# A nanobody against the exposed strand of a universal stress protein

An exposed strand poses a double chemical problem: its backbone needs hydrogen-bond partners to replace water, while its hydrophobic side chains need cover. On this universal stress protein from Nitrospirota, such a strand lies among helices and loops bearing charged residues, which a binder must also accommodate. The structures and binding outcomes described here are computational estimates, and none has been measured.

Target sequence: MRRDYRRVMVVINGSMDVLKHGAKMAKEDNCRVTALKVLPEYEGDLSLVGVSNIEEALNSGREKVEQEIRDFAKHENVSIRTRIEYGDITEKIIEAVEDEETDLVIMGVKKQSIIDKILGDRTLDKVFSLVPCPLMVVRV

Starting nanobody: QVQLVESGGGLVQAGGSLRLSCAASGSFRIIYDRGWYRQAPGKQRELVAAIDPFDDTTYADSVKGRFTLSRDNAKNTVYLQMNSLKPEDTAVYYCNVDLFGDYWGQGTQVTVSS

The two are predicted to dock like this:
Amino acid sequence: MRRDYRRVMVVINGSMDVLKHGAKMAKEDNCRVTALKVLPEYEGDLSLVGVSNIEEALNSGREKVEQEIRDFAKHENVSIRTRIEYGDITEKIIEAVEDEETDLVIMGVKKQSIIDKILGDRTLDKVFSLVPCPLMVVRV
Amino acid sequence: QVQLVESGGGLVQAGGSLRLSCAASGSFRIIYDRGWYRQAPGKQRELVAAIDPFDDTTYADSVKGRFTLSRDNAKNTVYLQMNSLKPEDTAVYYCNVDLFGDYWGQGTQVTVSS
């Protein structure tokens, strides 16, 4: 493993398995690892869900992801910072990379489906075009 | 789309060395799986060596200890150092990239004379 990276961002866009690669870097290269999860904004009809229910649902989703990342980090005996964003995944990755001064982004691609590859291509192409640091593409 | 250019093949006597290179088109800022395969006449293509984004390498048993795969991300290039070459290493060597599809070079001939 190269030791040039100090601030690594792992993008979770499905499976938590991608975090294994960040954990490996945290153990071997003593780098800061941030796990980024981008959740959808609520865009549904508010008449179907009360305002307090919307807030409770958003907090519950955030808390679940935070707990899953903490549990993973504990099992791997590594420190992983958690960043939860809401909105467009591409926009939030770019924003987070800039905010955190990230020098490596890790993203996963699934190896099984042409549909998964095509969707991953669009996100990866946009991130690659707009992110100033290297992009590591790993199979999950 | 990724274009691959292999170089470094040739004719060498048994016990000699060659270094194969595979330059890939595209930005050095994308780090992905790279590999070398070979195909001898009348045989199926076989994996020789592979390197993942974390520089972990895998080798075929027949080449372990003799071949070394390395990567230079700045040049978007992988190298296969082949030492202690044997006549059975004679084959066309192909580099491979698995990133949104399988990409292959045109191949480079390695011939090891006894």
């Amino acid at each position: 493993m190269r030791r040039d990276y100090r601030r690594v961002m792992v993008v979770i866009n499905g499976s938590m398995d991608v975090l294994k690669h960040g954990a490996k870097m945290a153990k071997e290269d003593n780098c800061r690892v941030t796990a980024l999860k981008v959740l959808p904004e609520y865009e549904g009809d508010l008449s179907l869900v009360g305002v307090s229910n919307i807030e409770e649902a958003l907090n519950s989703g955030r808390e679940k992801v935070e707990q899953e990342i903490r549990d993973f980090a504990k099992h791997e005996n590594v420190s992983i910072r958690t960043r939860i964003e809401y909105g467009d995944i591409t926009e939030k990755i770019i924003e987070a990379v800039e905010d955190e001064e990230t020098d490596l982004v890790i993203m996963g691609v699934k190896k099984q489906s042409i549909i998964d590859k095509i969707l991953g291509d669009r996100t990866l192409d946009k991130v690659f075009s707009l992110v100033p640091c290297p992009l590591m593409v790993v199979r999950v | 789309q990724v274009q691959l250019v292999e170089s470094g093949g040739g004719l060498v006597q048994a016990g000699g060395s060659l270094r194969l290179s595979c330059a890939a088109s595209g930005s050095f800022r994308i780090i992905y799986d790279r590999g070398w395969y070979r195909q001898a006449p009348g045989k199926q293509r076989e994996l020789v060596a592979a390197i993942d984004p974390f520089d972990d390498t895998t080798y075929a048993d027949s080449v372990k200890g003799r071949f070394t795969l390395s990567r230079d991300n700045a040049k978007n290039t992988v190298y296969l150092q082949m030492n202690s070459l044997k006549p059975e290493d004679t084959a066309v060597y192909y580099c491979n990239v698995d990133l949104f599809g399988d990409y292959w070079g045109q191949g480079t001939q390695v011939t090891v004379s006894s």

Numbering is sequential along each chain, with no antibody scheme. In the starting model, CDR1 of the binder pairs with the strand, the backbone of Arg29 bonding to target Leu135 and that of Ile31 to target Leu135 and Val137. In CDR2, Phe54 lies between the strand and a helix. In CDR3, Asp98 forms a salt bridge with target Arg139, while Leu99 and Phe100 pack nearby.

All mutations are in the binder. Each candidate is built from, and compared with, the best design so far, which is called the template.

## CDR1 and CDR3 along the strand

The first candidate changes isoleucine 31 to tyrosine and leucine 99 to phenylalanine, and the modelled interface deteriorates sharply. In the template, Ile31 rests on target Met136 alongside its backbone bonds, and Leu99 rests on target Val137. The candidate cannot be placed reliably on the target. Aromatic rings may be too bulky this close to the paired backbones, but the two effects cannot be separated here.

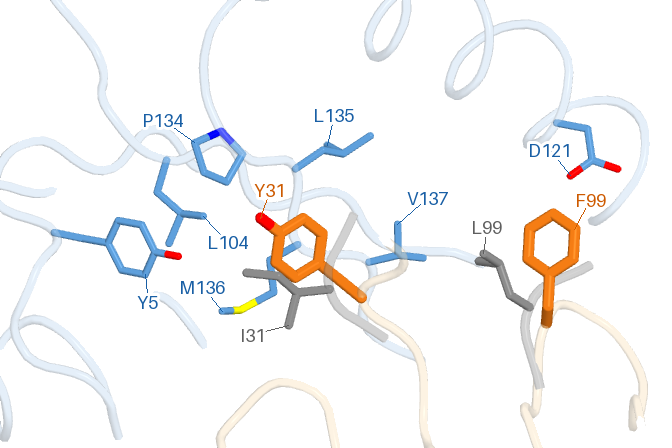
Isoleucine 31 to tyrosine and leucine 99 to phenylalanine, overlaid on the template's pose near target Leu135, Met136 and Val137, with old side chains gray, new ones orange and target residues blue. Only one of the repeated predictions is pictured each time, with dashes for its possible hydrogen bonds; the text follows the consensus of the predictions, so the two can differ.

With glycine 101 to leucine, the modelled interface deteriorates. Gly101 only grazes target Lys117, and the leucine candidate has no dependable binding geometry, so there are no new contacts to explain the loss. The starting nanobody remains the template.

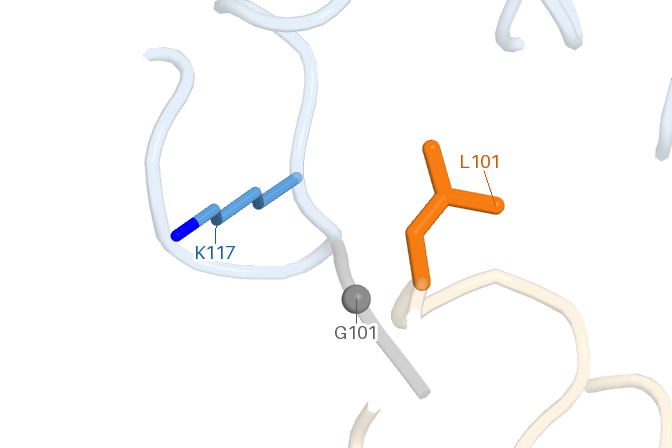
Glycine 101 to leucine, beside target Lys117.

Combining isoleucine 30 to leucine with aspartate 98 to phenylalanine improves the modelled interface. Leu30 keeps the contact with target Phe128 and also reaches Leu135. Phe98 trades the salt bridge for packing against target Val109 and Arg139, whose long side chain offers a surface for a ring. Elsewhere, binder Phe100 gains target Lys117, and binder Phe54 lets go of target Met1. Either mutation could supply the benefit, and both enter the template.

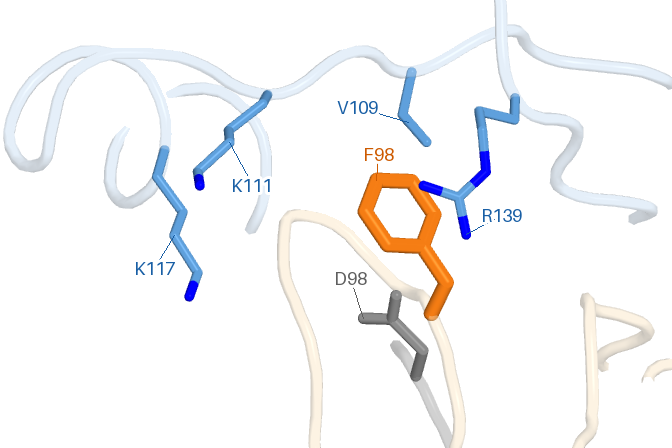
Aspartate 98 to phenylalanine, with target Val109, Lys111 and Arg139.

Mutating phenylalanine 100 to glycine improves the modelled interface, and this candidate becomes the template. The ring's packing against target Val109, Lys117, Gly120, Asp121 and Leu124 disappears. Instead, Gly100 makes a backbone hydrogen bond with target Gln112, and binder Asp102 gains a salt bridge to target Lys111. Glycine's small size and flexibility plausibly let CDR3 settle more comfortably against the target loop.

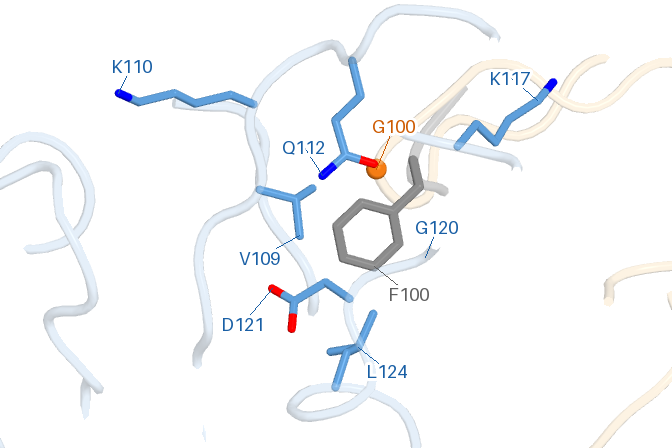
Phenylalanine 100 to glycine, among target Val109, Gln112, Lys117, Asp121 and Leu124.

## The hydrophobic patch around target Phe128 and Val137

When the mutation is leucine 30 to isoleucine, the modelled interface deteriorates. Ile30 still touches target Phe128 but loses Leu135, and a new contact between binder Pro53 and target Val138 does not compensate. These residues are isomers, so shape is the likely cause: leucine branches farther from the backbone. This suggests that Leu30 contributes to the earlier double mutation's gain.

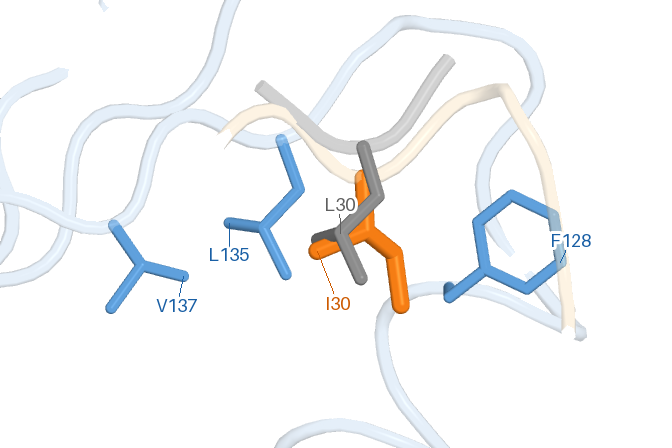
Leucine 30 to isoleucine, facing target Phe128, Leu135 and Val137.

Changing leucine 30 to tyrosine brings a large deterioration in the modelled interface. Where leucine fits against target Phe128 and Leu135, tyrosine yields no trustworthy arrangement of the complex. A rigid ring tipped with a hydroxyl may be too long and too polar for this patch.

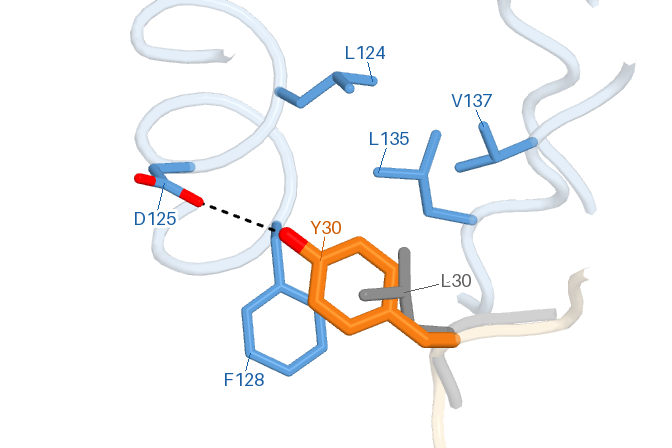
Leucine 30 to tyrosine, near target Leu124, Asp125, Phe128 and Leu135.

Leucine 30 to methionine leaves the modelled interface essentially unchanged. Met30 holds target Phe128 and exchanges Leu135 for Val137. A flexible, nonpolar chain that spans from helix to strand apparently serves with either strand partner. The template keeps leucine.

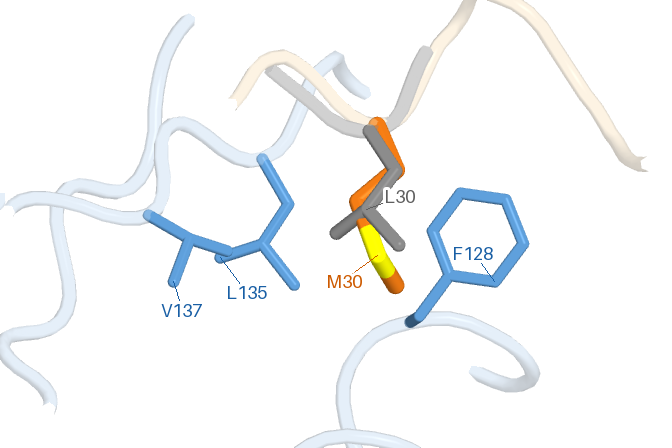
Leucine 30 to methionine, with target Phe128, Leu135 and Val137.

The next candidate carries leucine 99 to phenylalanine, and its modelled interface deteriorates badly. Phe99 retains target Val137 and adds Leu124, and binder Asp102 gains a salt bridge to target Arg139, but binder Phe54 loses target Val138. A change as distant as CDR2 suggests that the larger ring shifts how the whole nanobody sits. It may also account for part of the first candidate's loss.

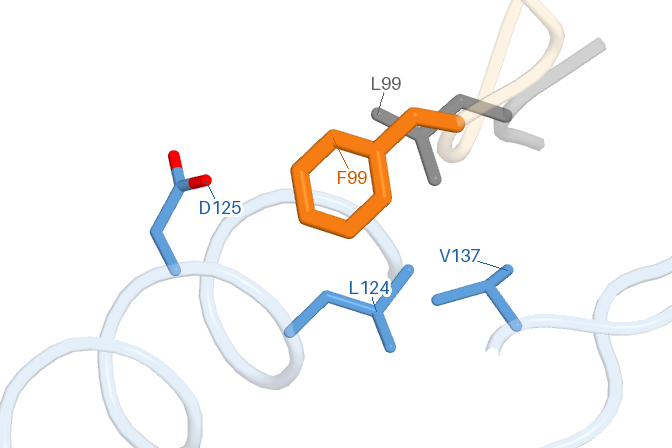
Leucine 99 to phenylalanine, beside target Leu124, Asp125 and Val137.

## CDR3 and the lysine-rich loop

On changing phenylalanine 98 to asparagine, the modelled interface deteriorates. In this template the ring lies against target Val109, Lys111 and Arg139, whereas asparagine reaches only Arg139. The salt bridge from binder Asp102 to target Lys111 goes too. Despite its charges, this spot seems to prefer a broad nonpolar face that covers the valine and the hydrocarbon stems of the basic residues.

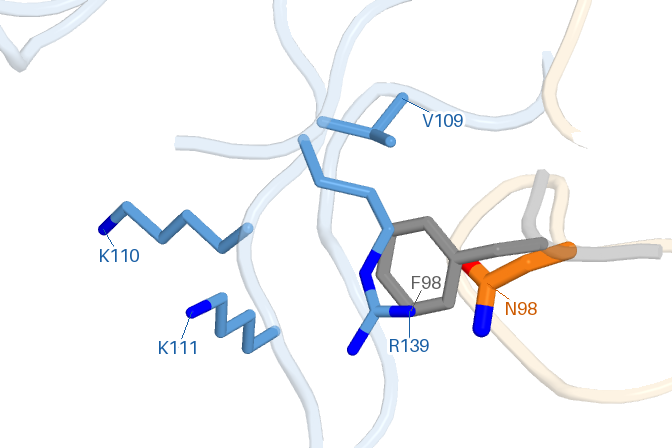
Phenylalanine 98 to asparagine, among target Val109, Lys111 and Arg139.

Tyrosine 103 to arginine makes no appreciable difference to the modelled interface. Neither side chain has a lasting contact with the target, so the new charge probably has little to act on. Tyr103 stays.

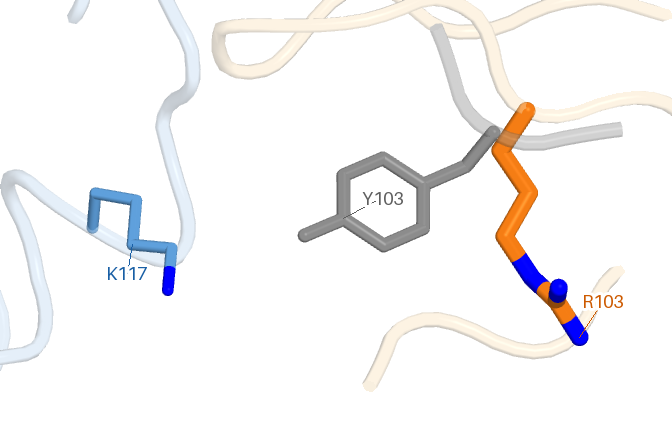
Tyrosine 103 to arginine, shown with target Lys117.

With tyrosine 103 to phenylalanine, the modelled interface holds steady and the template is kept. The ring makes no persistent contact, with or without its hydroxyl. Binder Asp102 loses its salt bridge to target Lys111 at no evident cost, which suggests that this ion pair contributes little.

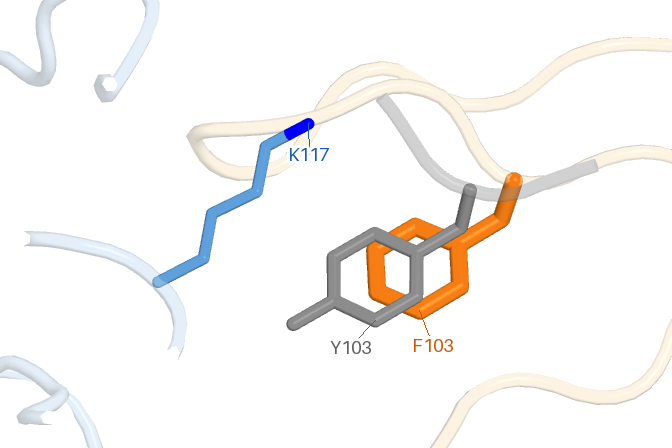
Tyrosine 103 to phenylalanine, shown with target Lys117.

Glycine 101 to leucine, made on the current template, improves the modelled interface and is carried forward. Glycine hardly reaches target Lys117, but leucine packs against Ser113, Ile114 and Lys117, giving nonpolar cover where the loop runs into a helix. The same mutation is harmful in the starting nanobody, which differs at positions 30, 98 and 100. Neighbouring Gly100 is a plausible reason that leucine now fits.

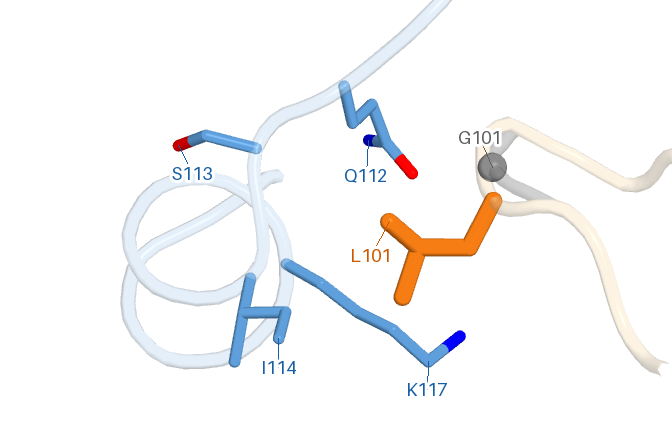
Glycine 101 to leucine, alongside target Ser113, Ile114 and Lys117.

After glycine 100 to phenylalanine, the modelled interface deteriorates steeply. The ring adds packing against target Val109, Gln112, Lys117, Asp121 and Leu124, and the backbone bond to Gln112 survives. That bond alone therefore cannot explain glycine's advantage, and the contacts show no obvious defect. Crowding or backbone strain is a reasonable inference, since glycine is favored in both directions of this swap.

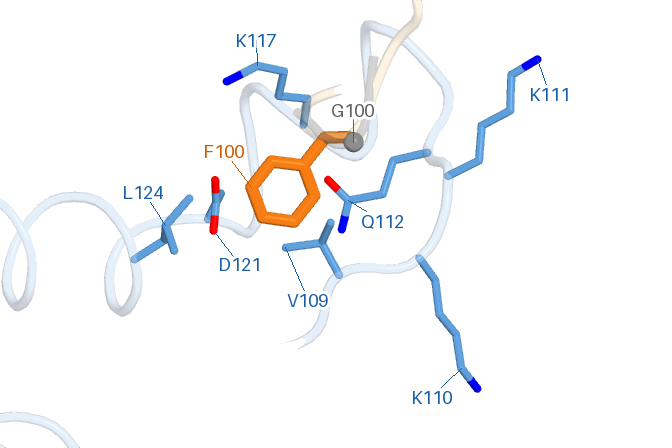
Glycine 100 to phenylalanine, among target Val109, Gln112, Lys117, Asp121 and Leu124.

## The CDR2 flank and the central patches

Pairing phenylalanine 54 to isoleucine with aspartate 102 to proline makes the modelled interface deteriorate greatly. Phe54 spans target His21, Lys24 and Met25 on the helix and Met136 and Val138 on the strand. Isoleucine keeps only Lys24 and Met136, although binder Pro53 picks up Val138. Pro102 gives up the salt bridge to target Lys111 and may constrain CDR3. Since that bridge seems dispensable, lost aromatic packing or proline's rigidity is the likelier cause, but neither is tested alone.

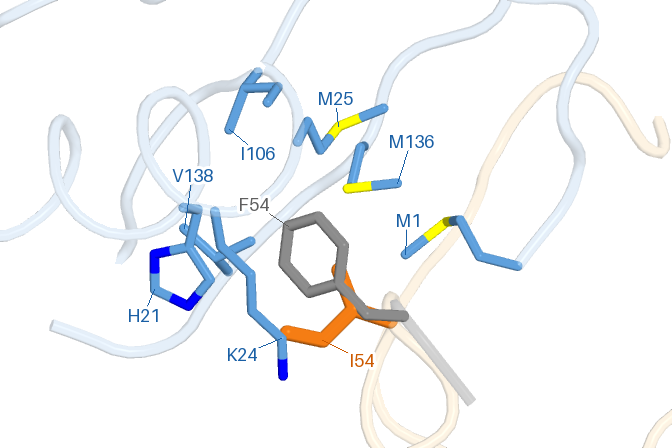
Phenylalanine 54 to isoleucine, with target His21, Lys24, Met25, Met136 and Val138.

For leucine 30 to phenylalanine, the modelled interface deteriorates. The ring keeps target Phe128 and Leu135 and adds Val137, yet binder Leu101 comes away from target Ser113 and Ile114. Extra bulk under CDR1 may tilt the nanobody enough to loosen CDR3.

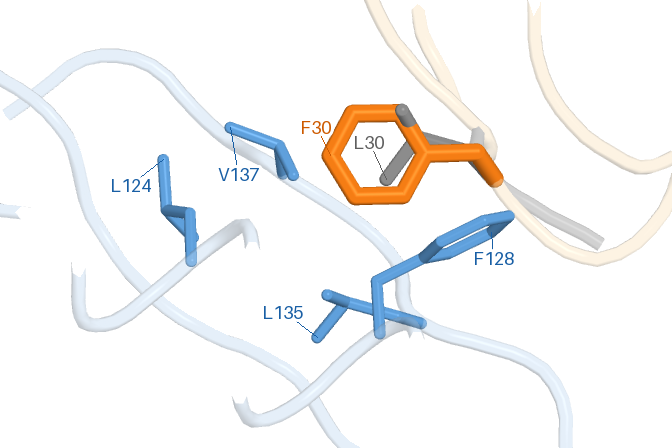
Leucine 30 to phenylalanine, facing target Phe128, Leu135 and Val137.

Another candidate joins serine 27 to lysine with aspartate 55 to asparagine, and the modelled interface deteriorates severely. Ser27 sits against target Phe128, which lysine merely brushes. Asp55 has glancing contact with target Met1 and Arg2, and asparagine has nothing steady. Such small contact changes hardly explain the loss. Both mutations make the binder more positive, which may be unwelcome at a site rich in lysine and arginine.

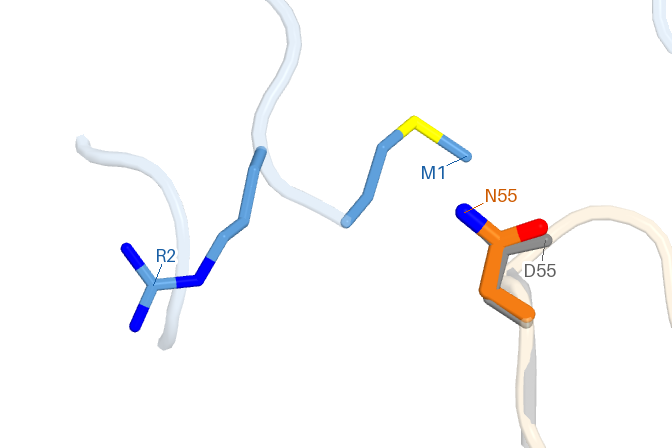
Aspartate 55 to asparagine, near target Met1 and Arg2.

Together, leucine 30 to isoleucine and phenylalanine 98 to aspartate cause a major deterioration in the modelled interface. In the template, Leu30 covers target Phe128 and Leu135, and Phe98 covers target Val109, Lys111 and Arg139. With the starting residues restored, no convincing placement emerges. Gly100 and Leu101 apparently cannot make up for losing both.

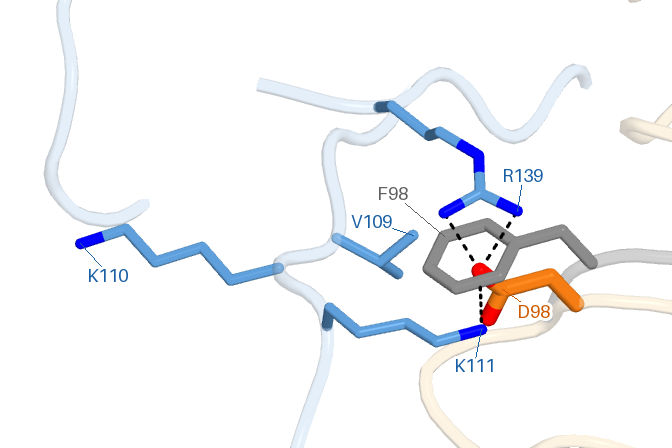
Phenylalanine 98 to aspartate, beside target Val109, Lys111 and Arg139.

Mutating leucine 30 to alanine makes the modelled interface deteriorate. Alanine touches target Phe128 but falls short of Leu135. Binder Arg29 also loses its packing on target Phe128 and its hydrogen bonds to the backbone of Phe128 and Cys133. New contacts, from binder Phe28 to target Phe128 and binder Pro53 to target Val138, do not offset this. Leucine may therefore both fill the patch and help position its neighbour.

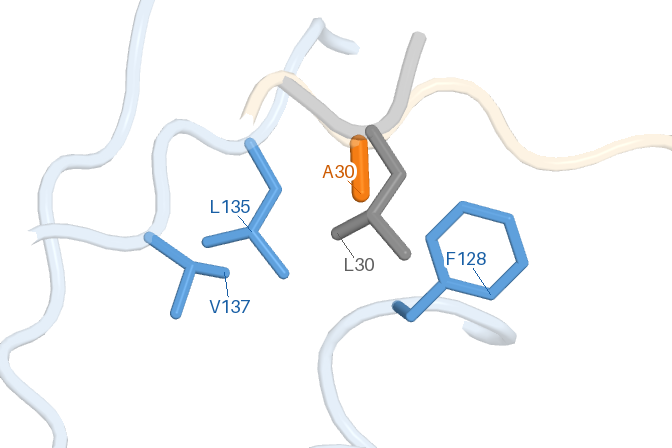
Leucine 30 to alanine, with target Phe128, Leu135 and Val137.

## The whole interface

The best design carries isoleucine 30 to leucine, aspartate 98 to phenylalanine, phenylalanine 100 to glycine and glycine 101 to leucine. Its modelled interface improves greatly on the starting one, though the prediction is only moderately confident.

Final nanobody: QVQLVESGGGLVQAGGSLRLSCAASGSFRLIYDRGWYRQAPGKQRELVAAIDPFDDTTYADSVKGRFTLSRDNAKNTVYLQMNSLKPEDTAVYYCNVFLGLDYWGQGTQVTVSS

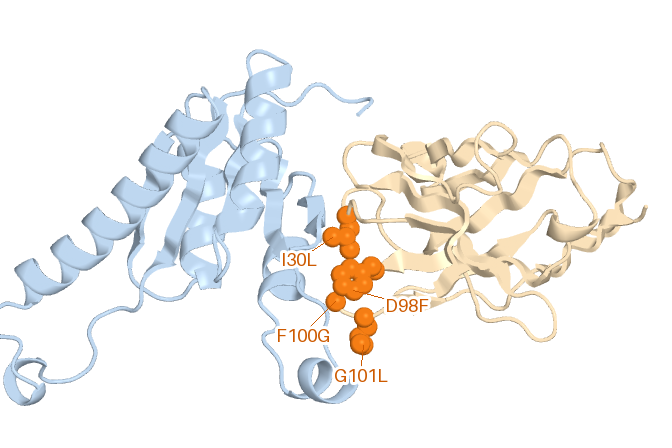
The final complex, with the target pale blue, the binder pale orange and the side chains that differ from the start as orange spheres.

The predictions favor a binder that pairs its backbone with the target strand through Arg29 and Ile31, then surrounds that pairing with nonpolar side chains of closely matched size. Position 30 does best with leucine or methionine, reaching from target Phe128 to the strand. In CDR3, the preference is for phenylalanine at 98, leucine at 99, glycine at 100 and, in that setting, leucine at 101. Binder Phe54 bridges helix and strand, while Asp33, Asp56 and Asp102 pair with target Arg139, Lys24 and Lys111, respectively, though none of these binder residues is mutated alone. Position 103 tolerates both substitutions tried.

The predictions disfavor aromatic rings at 30, 99 and 100, alanine or isoleucine at 30, and small polar residues at 98. More tentatively, they argue against combining lysine at 27 with a loss of negative charge at 55. On this target, extra packing appears to help only when the rest of the binder can stay comfortably seated.